# Designing a minibinder against a divergent AAA domain protein

A phenylalanine, set in a short hydrophobic strand between a lysine-bearing loop and an acidic one, marks our site on the divergent AAA domain protein of Olsenella sp. DNF00959. Our binder is a 90-residue miniprotein. Every structure and outcome here is a computational prediction, and none comes from an assay.

Target sequence: MVESGPEEVGSALKLEAENEYIERRETTAELKAGADSVASILNKHGVLWFGTLSDGTVVGQDVNDKTLRKVSQVIRERVSPSFDLSVDKAVFDGRPCVRVEFSGDNAPYASNKVFFIRVADEDTKMDPDQVRSVIRRQEDKRGTWDESARPAAT

Starting binder: SMEEILEALLAEIRRLAGELDYEMKIKARPSAKNPANTDLNVVIEPADPDDEDGIVIVLKAKNLSQRKQKEGFEAAISILRFLIREARAQ

Predicted structure:
Amino acid sequence: MVESGPEEVGSALKLEAENEYIERRETTAELKAGADSVASILNKHGVLWFGTLSDGTVVGQDVNDKTLRKVSQVIRERVSPSFDLSVDKAVFDGRPCVRVEFSGDNAPYASNKVFFIRVADEDTKMDPDQVRSVIRRQEDKRGTWDESARPAAT
Amino acid sequence: SMEEILEALLAEIRRLAGELDYEMKIKARPSAKNPANTDLNVVIEPADPDDEDGIVIVLKAKNLSQRKQKEGFEAAISILRFLIREARAQ
């Protein structure tokens, strides 16, 4: 519900709609389904959101450190083989969301011993600016390896 | 034709699934949004229901053009070939 009227409250935020790289879920009650989507998108750099609708509308949910740890834990446990994952809180117009970024190069990936094949309708393809944004983030990670070559001392 | 290609891909899926002792279950119907497109639900899983170590392959989507069906079937074939290689490498 993002196309109705102007940014009418100046606070309505519309993010990119779901596509072959972006999955949106309303809350972390759908965490297992979110993990399945992570597996289906992996071999690409992708993003999973909690607190949003499929059309990009931000609705928010409660997010605390336990939320973030649980999301990270469940996805790492369900999805194999190993992959890169980061889980962060993102706030839009005072509405907290969970942002899950991931990438991997060990396809095929399964979630809980299931391979989910994701195919998008032709009408839902990511536009060129979205594609460039995804590619740039992936290359930025590669470009910073010199800065963070040392593992954390733990 | 695309229809012949899709049929050949499904036949290959059945052949590869058979090498693993897996079965393919498929439901397909014209999409309500566009009758030229297909709502598709494909599950490929061990034929033995007691196989707890078996892996399941799922392709479930609505409103797929024939070109997107081809992409989905090709992905299923790729996964099946991977599983066959893993099984032979035991």

The binder's third strand pairs with the target's strand, Val114 to Ile117, while its second helix covers the target's Phe115 and Ile117. Each variant is built on, and compared with, the template, meaning the best design so far. Changes always refer to the binder.

## 1. I79A

Ile79, in the second helix, rests against the target's Phe115 and Ile117. How is I79A predicted to fare against the template?

Result: Far worse. The model finds no reliable placement for the binder. Alanine probably leaves a hollow where a larger side chain covers two hydrophobic residues.

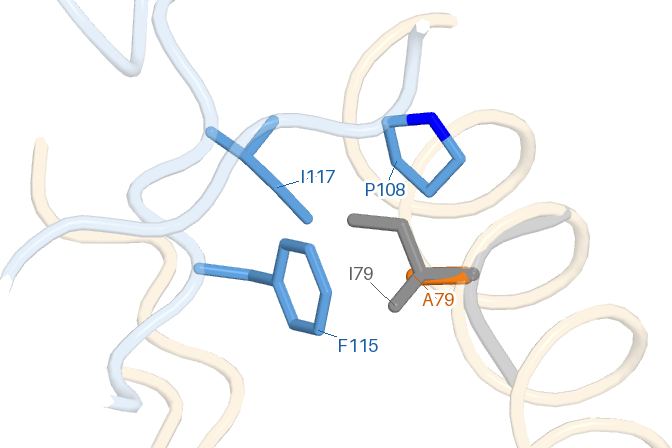
I79A overlaid on the template's pose near Pro108, Phe115 and Ile117, with the old side chain gray, the new one orange and target residues blue. The close-ups each come from a single predicted structure, whose polar contacts are dashed; some don't hold up in repeat predictions, and the text doesn't count them.

## 2. A76L

Ala76, in the same helix, only grazes the target's Ile117. What would you expect A76L to do to binding strength?

Result: Probably nothing, so the template stands. Leucine also just brushes Ile117, suggesting that this position has little to offer. Ile79 trades the target's Ile117 for Pro108, and Arg67 stops leaning on the target's Glu122.

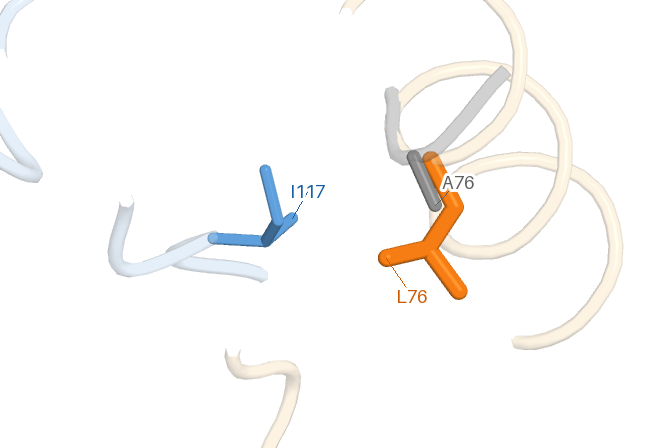
A76L beside the target's Ile117.

## 3. I55M/V56D

Loop residue Ile55 lies against the target's Lys113 and Phe115. Val56, in the third strand, forms backbone hydrogen bonds with both and touches Val114. Is I55M/V56D enhancing, neutral or detrimental for predicted affinity?

Result: Strongly enhancing, and this becomes the template. The binder adopts a different pose, yet both positions keep their partners, so the contacts do not explain the gain. Flexible methionine might fit better, or aspartate might suit the nearby lysine; this variant cannot separate the two.

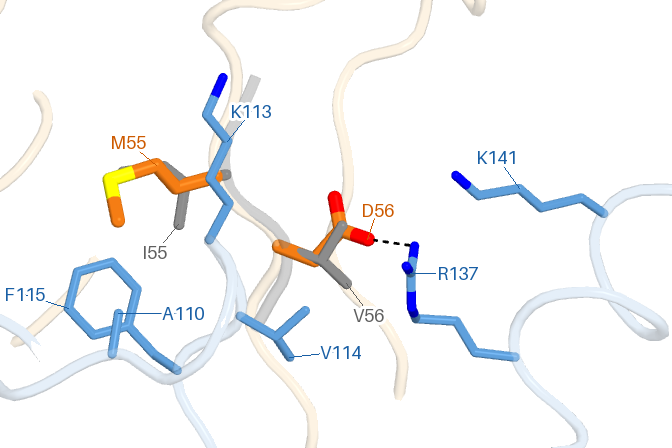
I55M/V56D, with the old binder overlaid on the new pose, near the target's Lys113, Val114 and Phe115.

## 4. E71K

Glu71, in the second helix, touches the target's Val119. What consequence do you predict for target engagement with E71K?

Result: Probably stronger engagement, and Lys71 joins Met55 and Asp56 in the template. The binder moves somewhat, and the lysine has no lasting contact with the target. The benefit may be electrostatic, since a positive charge replaces a negative one near the target's Asp121, Glu122 and Asp123.

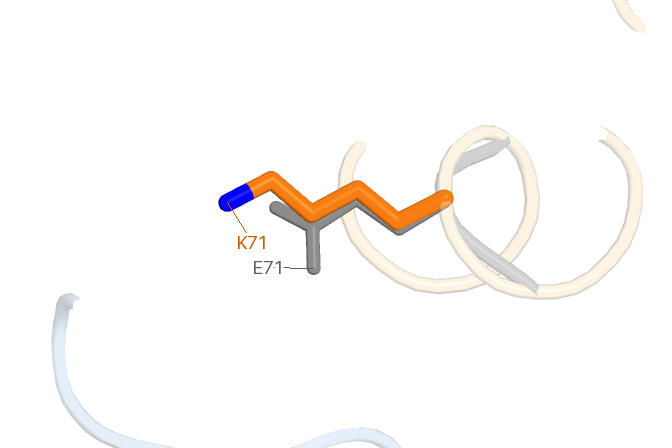
E71K, with the old binder overlaid on the new pose and no target residue close enough to draw.

## 5. D56Y/V58M

Asp56 pairs with the backbone of the target's Lys113 and Phe115 and touches Val114. Val58 continues the pairing with Phe115 and Ile117 and touches Val114 and Phe116. Would D56Y/V58M lose grip on the target?

Result: No, its predicted grip stays about the same, and the template is kept. All those contacts survive a small repositioning, and the binder's Asn41 reaches the target's Trp145. Backbone hydrogen bonds need no particular side chain, which may explain the tolerance.

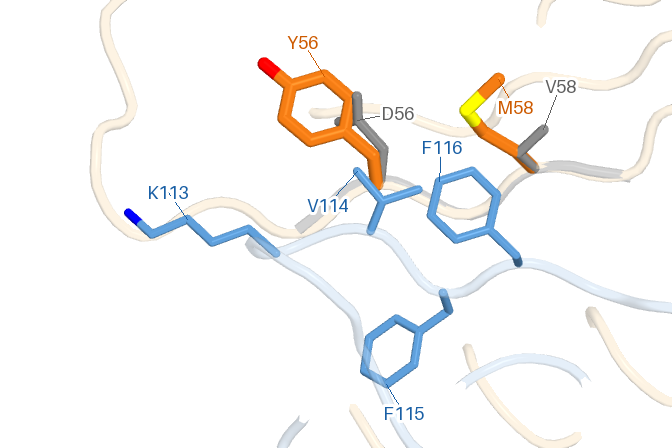
D56Y/V58M, with the old binder overlaid on the new pose, along the target's Lys113 to Phe116.

## 6. I57Y/V58Q

Strand residue Ile57 contacts the target's Phe115 and Ile117, while Val58 pairs with their backbone and touches Val114 and Phe116. Does I57Y/V58Q weaken the modelled interaction?

Result: Yes, severely, and no dependable pose emerges. Tyrosine may crowd the space between strand and helix, or polar glutamine may suit its hydrophobic neighbours poorly. Either or both could be responsible.

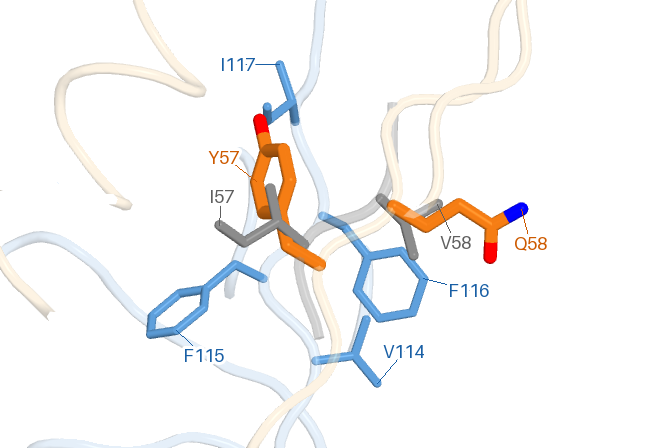
I57Y/V58Q overlaid on the template's pose, along the target's Val114 to Ile117.

## 7. D56V

Asp56 touches the target's Val114 and bonds to the backbone of Lys113 and Phe115. How does D56V, which restores the starting residue, compare with the template?

Result: It is predicted to fare about equally, so Asp56 stays. The binder resettles with the same contacts at this position. Aspartate thus seems dispensable, which points to Met55 as the likelier source of the gain in variant 3.

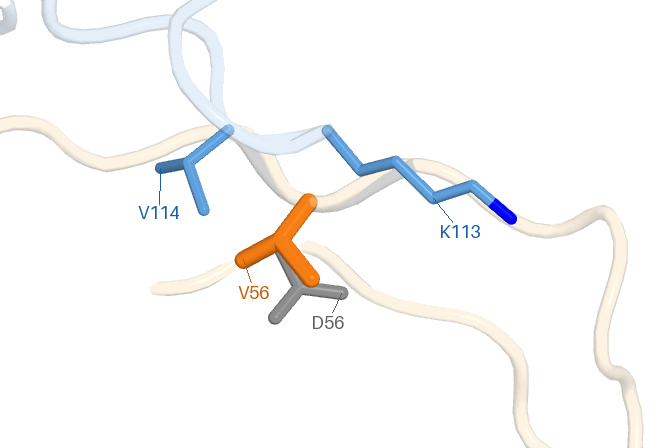
D56V, with the old binder overlaid on the new pose, beside the target's Lys113 and Val114.

## 8. E52P

Glu52, in a loop, makes a backbone hydrogen bond to the target's Lys113. What, if anything, should E52P do to binding strength?

Result: Probably nothing, and the change is not kept. The pose adjusts, but proline retains the bond, so the glutamate side chain appears unnecessary.

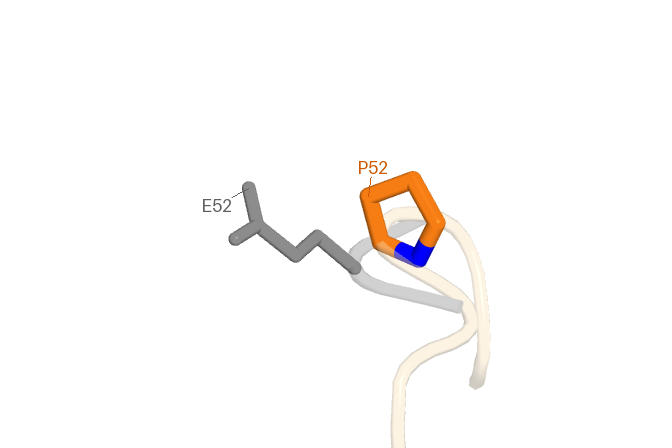
E52P, with no target residue close enough to draw.

## 9. L83F

In the current template, Leu83 of the second helix meets the target's Phe115. Would you classify L83F as enhancing, neutral or detrimental?

Result: Strongly detrimental to predicted affinity. Phe83 still touches Phe115, but the binder moves and its Ile57 loses that partner. The rigid ring probably disturbs the close fit around Phe115.

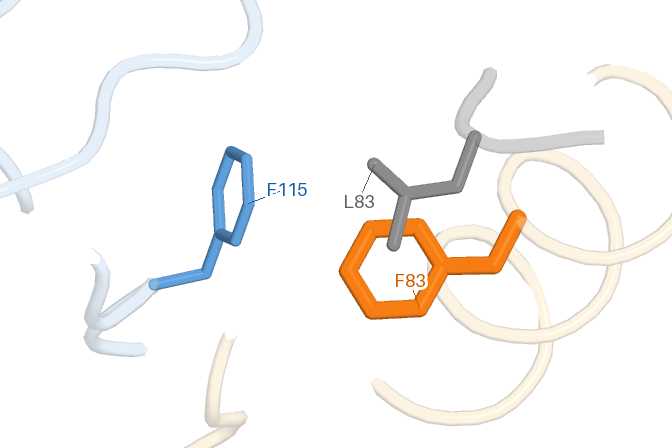
L83F beside the target's Phe115.

## 10. L83A

Now the same leucine, in contact with the target's Phe115, is shortened. What does L83A imply for target engagement?

Result: Probably weaker engagement, though the loss is smaller than with phenylalanine. The pose alters, and alanine has no steady hold on the target. Leucine seems long enough to reach Phe115 without displacing its neighbours.

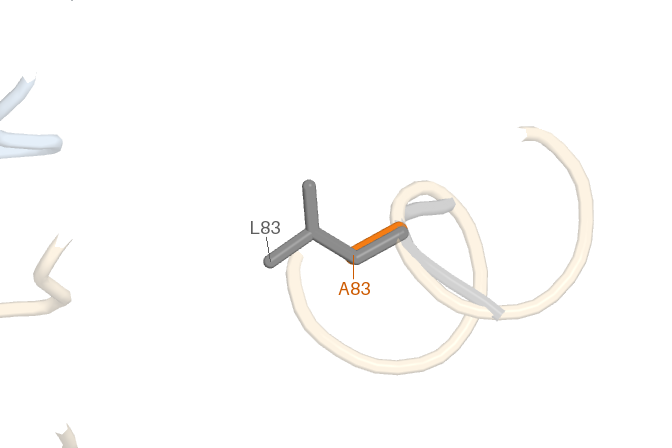
L83A, with the old binder overlaid on the new pose and no target residue close enough to draw.

## 11. D53E/I57M

Loop residue Asp53, initially salt-bridged to the target's Lys113, only skims it in this template. Ile57 sits against Phe115 and Ile117. Would D53E/I57M lose grip?

Result: Yes, its predicted grip loosens. Both positions keep their contacts, but the binder slides and its Val58 leaves the target's Phe116. Methionine may brace the strand less well than branched isoleucine, although Glu53 could share the blame.

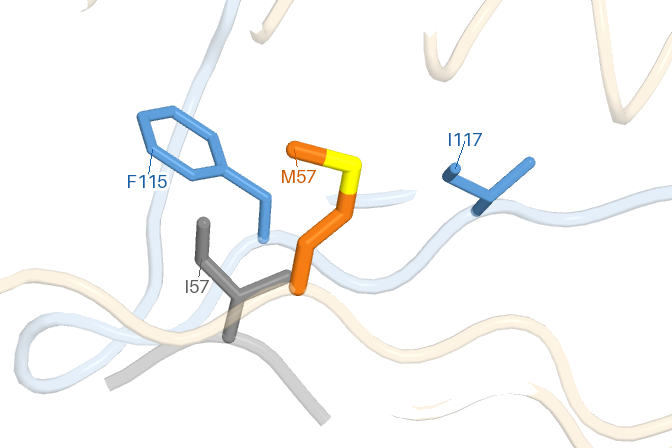
The I57M change of this pair, beside the target's Phe115 and Ile117.

## 12. K68A/R81L

In the second helix, Lys68 lies against the target's Val119 and Ala120 and hydrogen-bonds to the Ala120 backbone. Arg81 has no consistent target contact. Does K68A/R81L weaken the interaction?

Result: No, the predicted interaction is essentially unaffected, and the template stands. In an adjusted pose, Ala68 only brushes Val119 and Asp121, Leu81 stays clear, and Leu64 leaves Val119. The lysine's hydrogen bond seems expendable, unless Leu81 compensates indirectly.

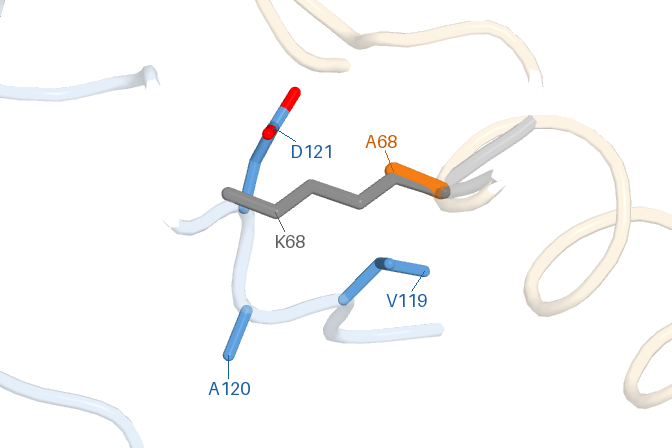
The K68A change, with the old binder overlaid on the new pose, near the target's Val119, Ala120 and Asp121.

## 13. L64N

Leu64, in the third strand, rests on the target's Val119. How is L64N expected to fare against the template?

Result: Far worse. The binder is displaced, and asparagine makes only glancing contact with Val119 and Ala120. Variant 12 loses the Leu64 contact without apparent cost, so the trouble may be the polar amide itself, unsettling the local fold or its hydrophobic surroundings.

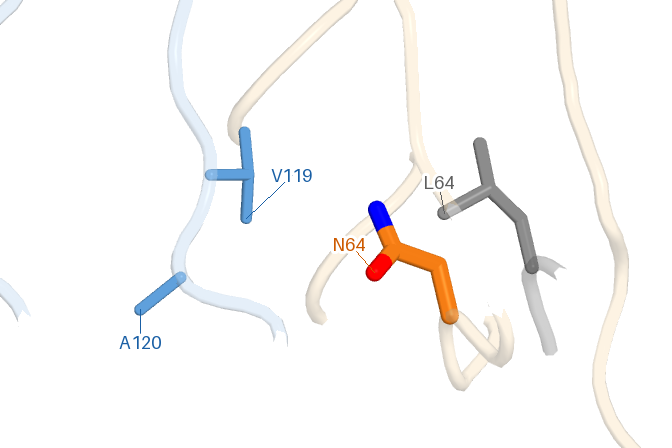
L64N near the target's Val119 and Ala120.

## 14. I57M/K68Y

Ile57 contacts the target's Phe115 and Ile117, and Lys68 contacts Val119 and Ala120. What would you expect of binding strength with I57M/K68Y?

Result: Probably a large drop. The binder repositions, and both Met57 and Ala75 lose the target's Ile117. Tyr68 lies against Ala120 and Asp121 without the lysine's hydrogen bond. Methionine at 57 again accompanies a loss, and the bulky tyrosine may deepen it, but neither is tested alone.

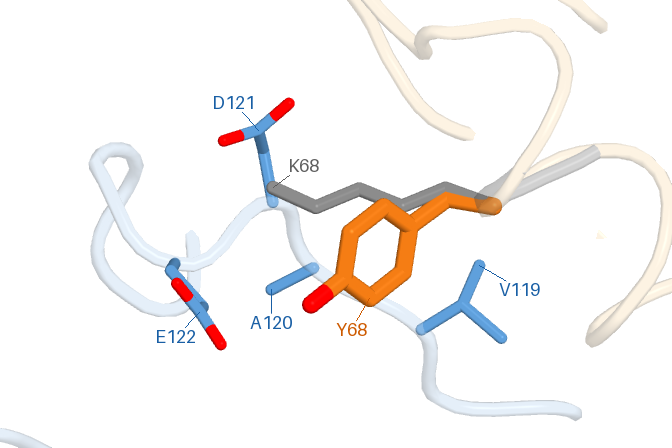
The K68Y change, with the old binder overlaid on the new pose, along the target's Val119 to Glu122.

## 15. I79R

We return to Ile79, which covers the target's Phe115 and Ile117. Is I79R enhancing, neutral or detrimental?

Result: Detrimental to predicted affinity. Arginine touches Pro108 and Phe115 but gives up Ile117. The altered pose adds a salt bridge from Arg67 to the target's Glu122 and brings Phe82 onto Phe115, without making up the loss. Arginine's long stem probably fills some of the space alanine leaves empty, while its charge suits the patch poorly.

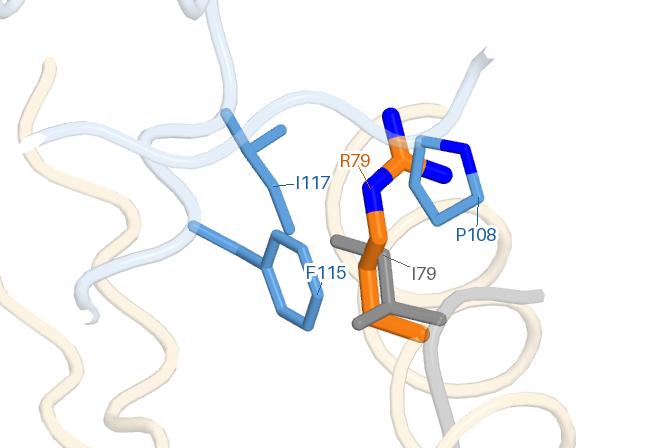
I79R near the target's Pro108, Phe115 and Ile117.

## 16. L59R/E86R

Strand residue Leu59 touches the target's Ile117, while Glu86, in the second helix, makes no lasting target contact. What do you predict for engagement with L59R/E86R?

Result: Probably much weaker engagement, as the model cannot settle on a pose. A charge against Ile117 is the likelier cause, though the effect of Arg86 cannot be separated.

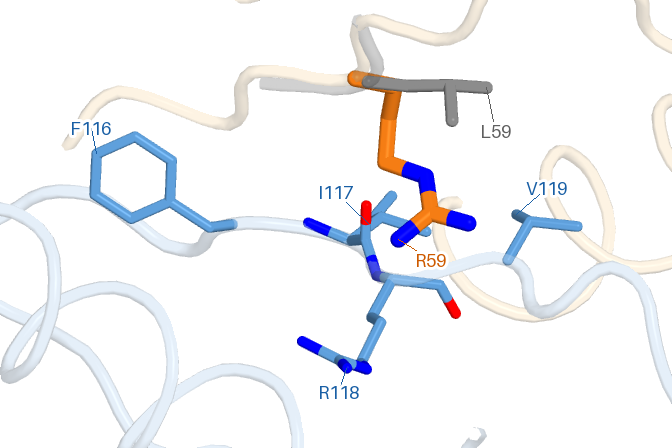
The L59R change overlaid on the template's pose, along the target's Phe116 to Val119.

## The resulting design

The best design overall is variant 4, carrying I55M/V56D/E71K. It is predicted to bind far better than the starting binder, with a confidently modelled interface.

Final binder: SMEEILEALLAEIRRLAGELDYEMKIKARPSAKNPANTDLNVVIEPADPDDEDGMDIVLKAKNLSQRKQKKGFEAAISILRFLIREARAQ

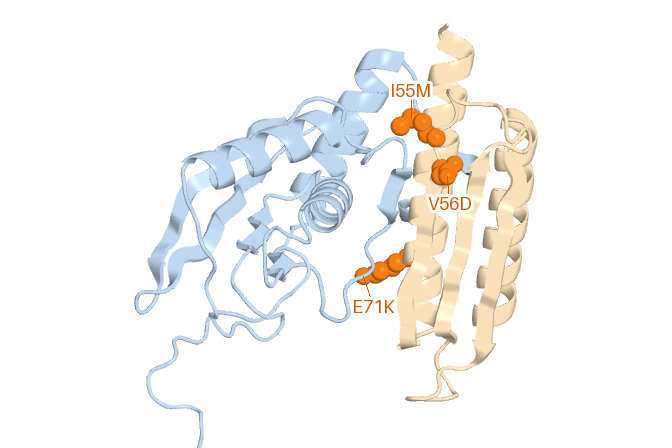
The whole final complex, with the target pale blue, the binder pale orange and side chains that differ from the start as orange spheres.

## What this target wants

The predictions favor a strand that pairs with the target's backbone from Lys113 to Ile117, through binder positions 56 and 58. Position 56 accepts varied side chains, while 58 is best left hydrophobic. Around the target's Phe115 and Ile117, they favor closely fitted nonpolar residues: Met55, Ile57, Leu59, Ile79 and Leu83. The single changes make the clearest case for 79 and 83.

Toward the acidic loop, the models favor leucine at 64 and lysine over glutamate at 71. Arg67 forms a salt bridge there with the target's Asp123, though its value is untested. Positions 52 and 76 appear tolerant.

The predictions argue against shrinking 79 or 83, placing an aromatic ring at 83, or putting a polar or charged group at 64 or 79. With less certainty, because these changes come in pairs, they also discourage replacing Ile57 or Leu59.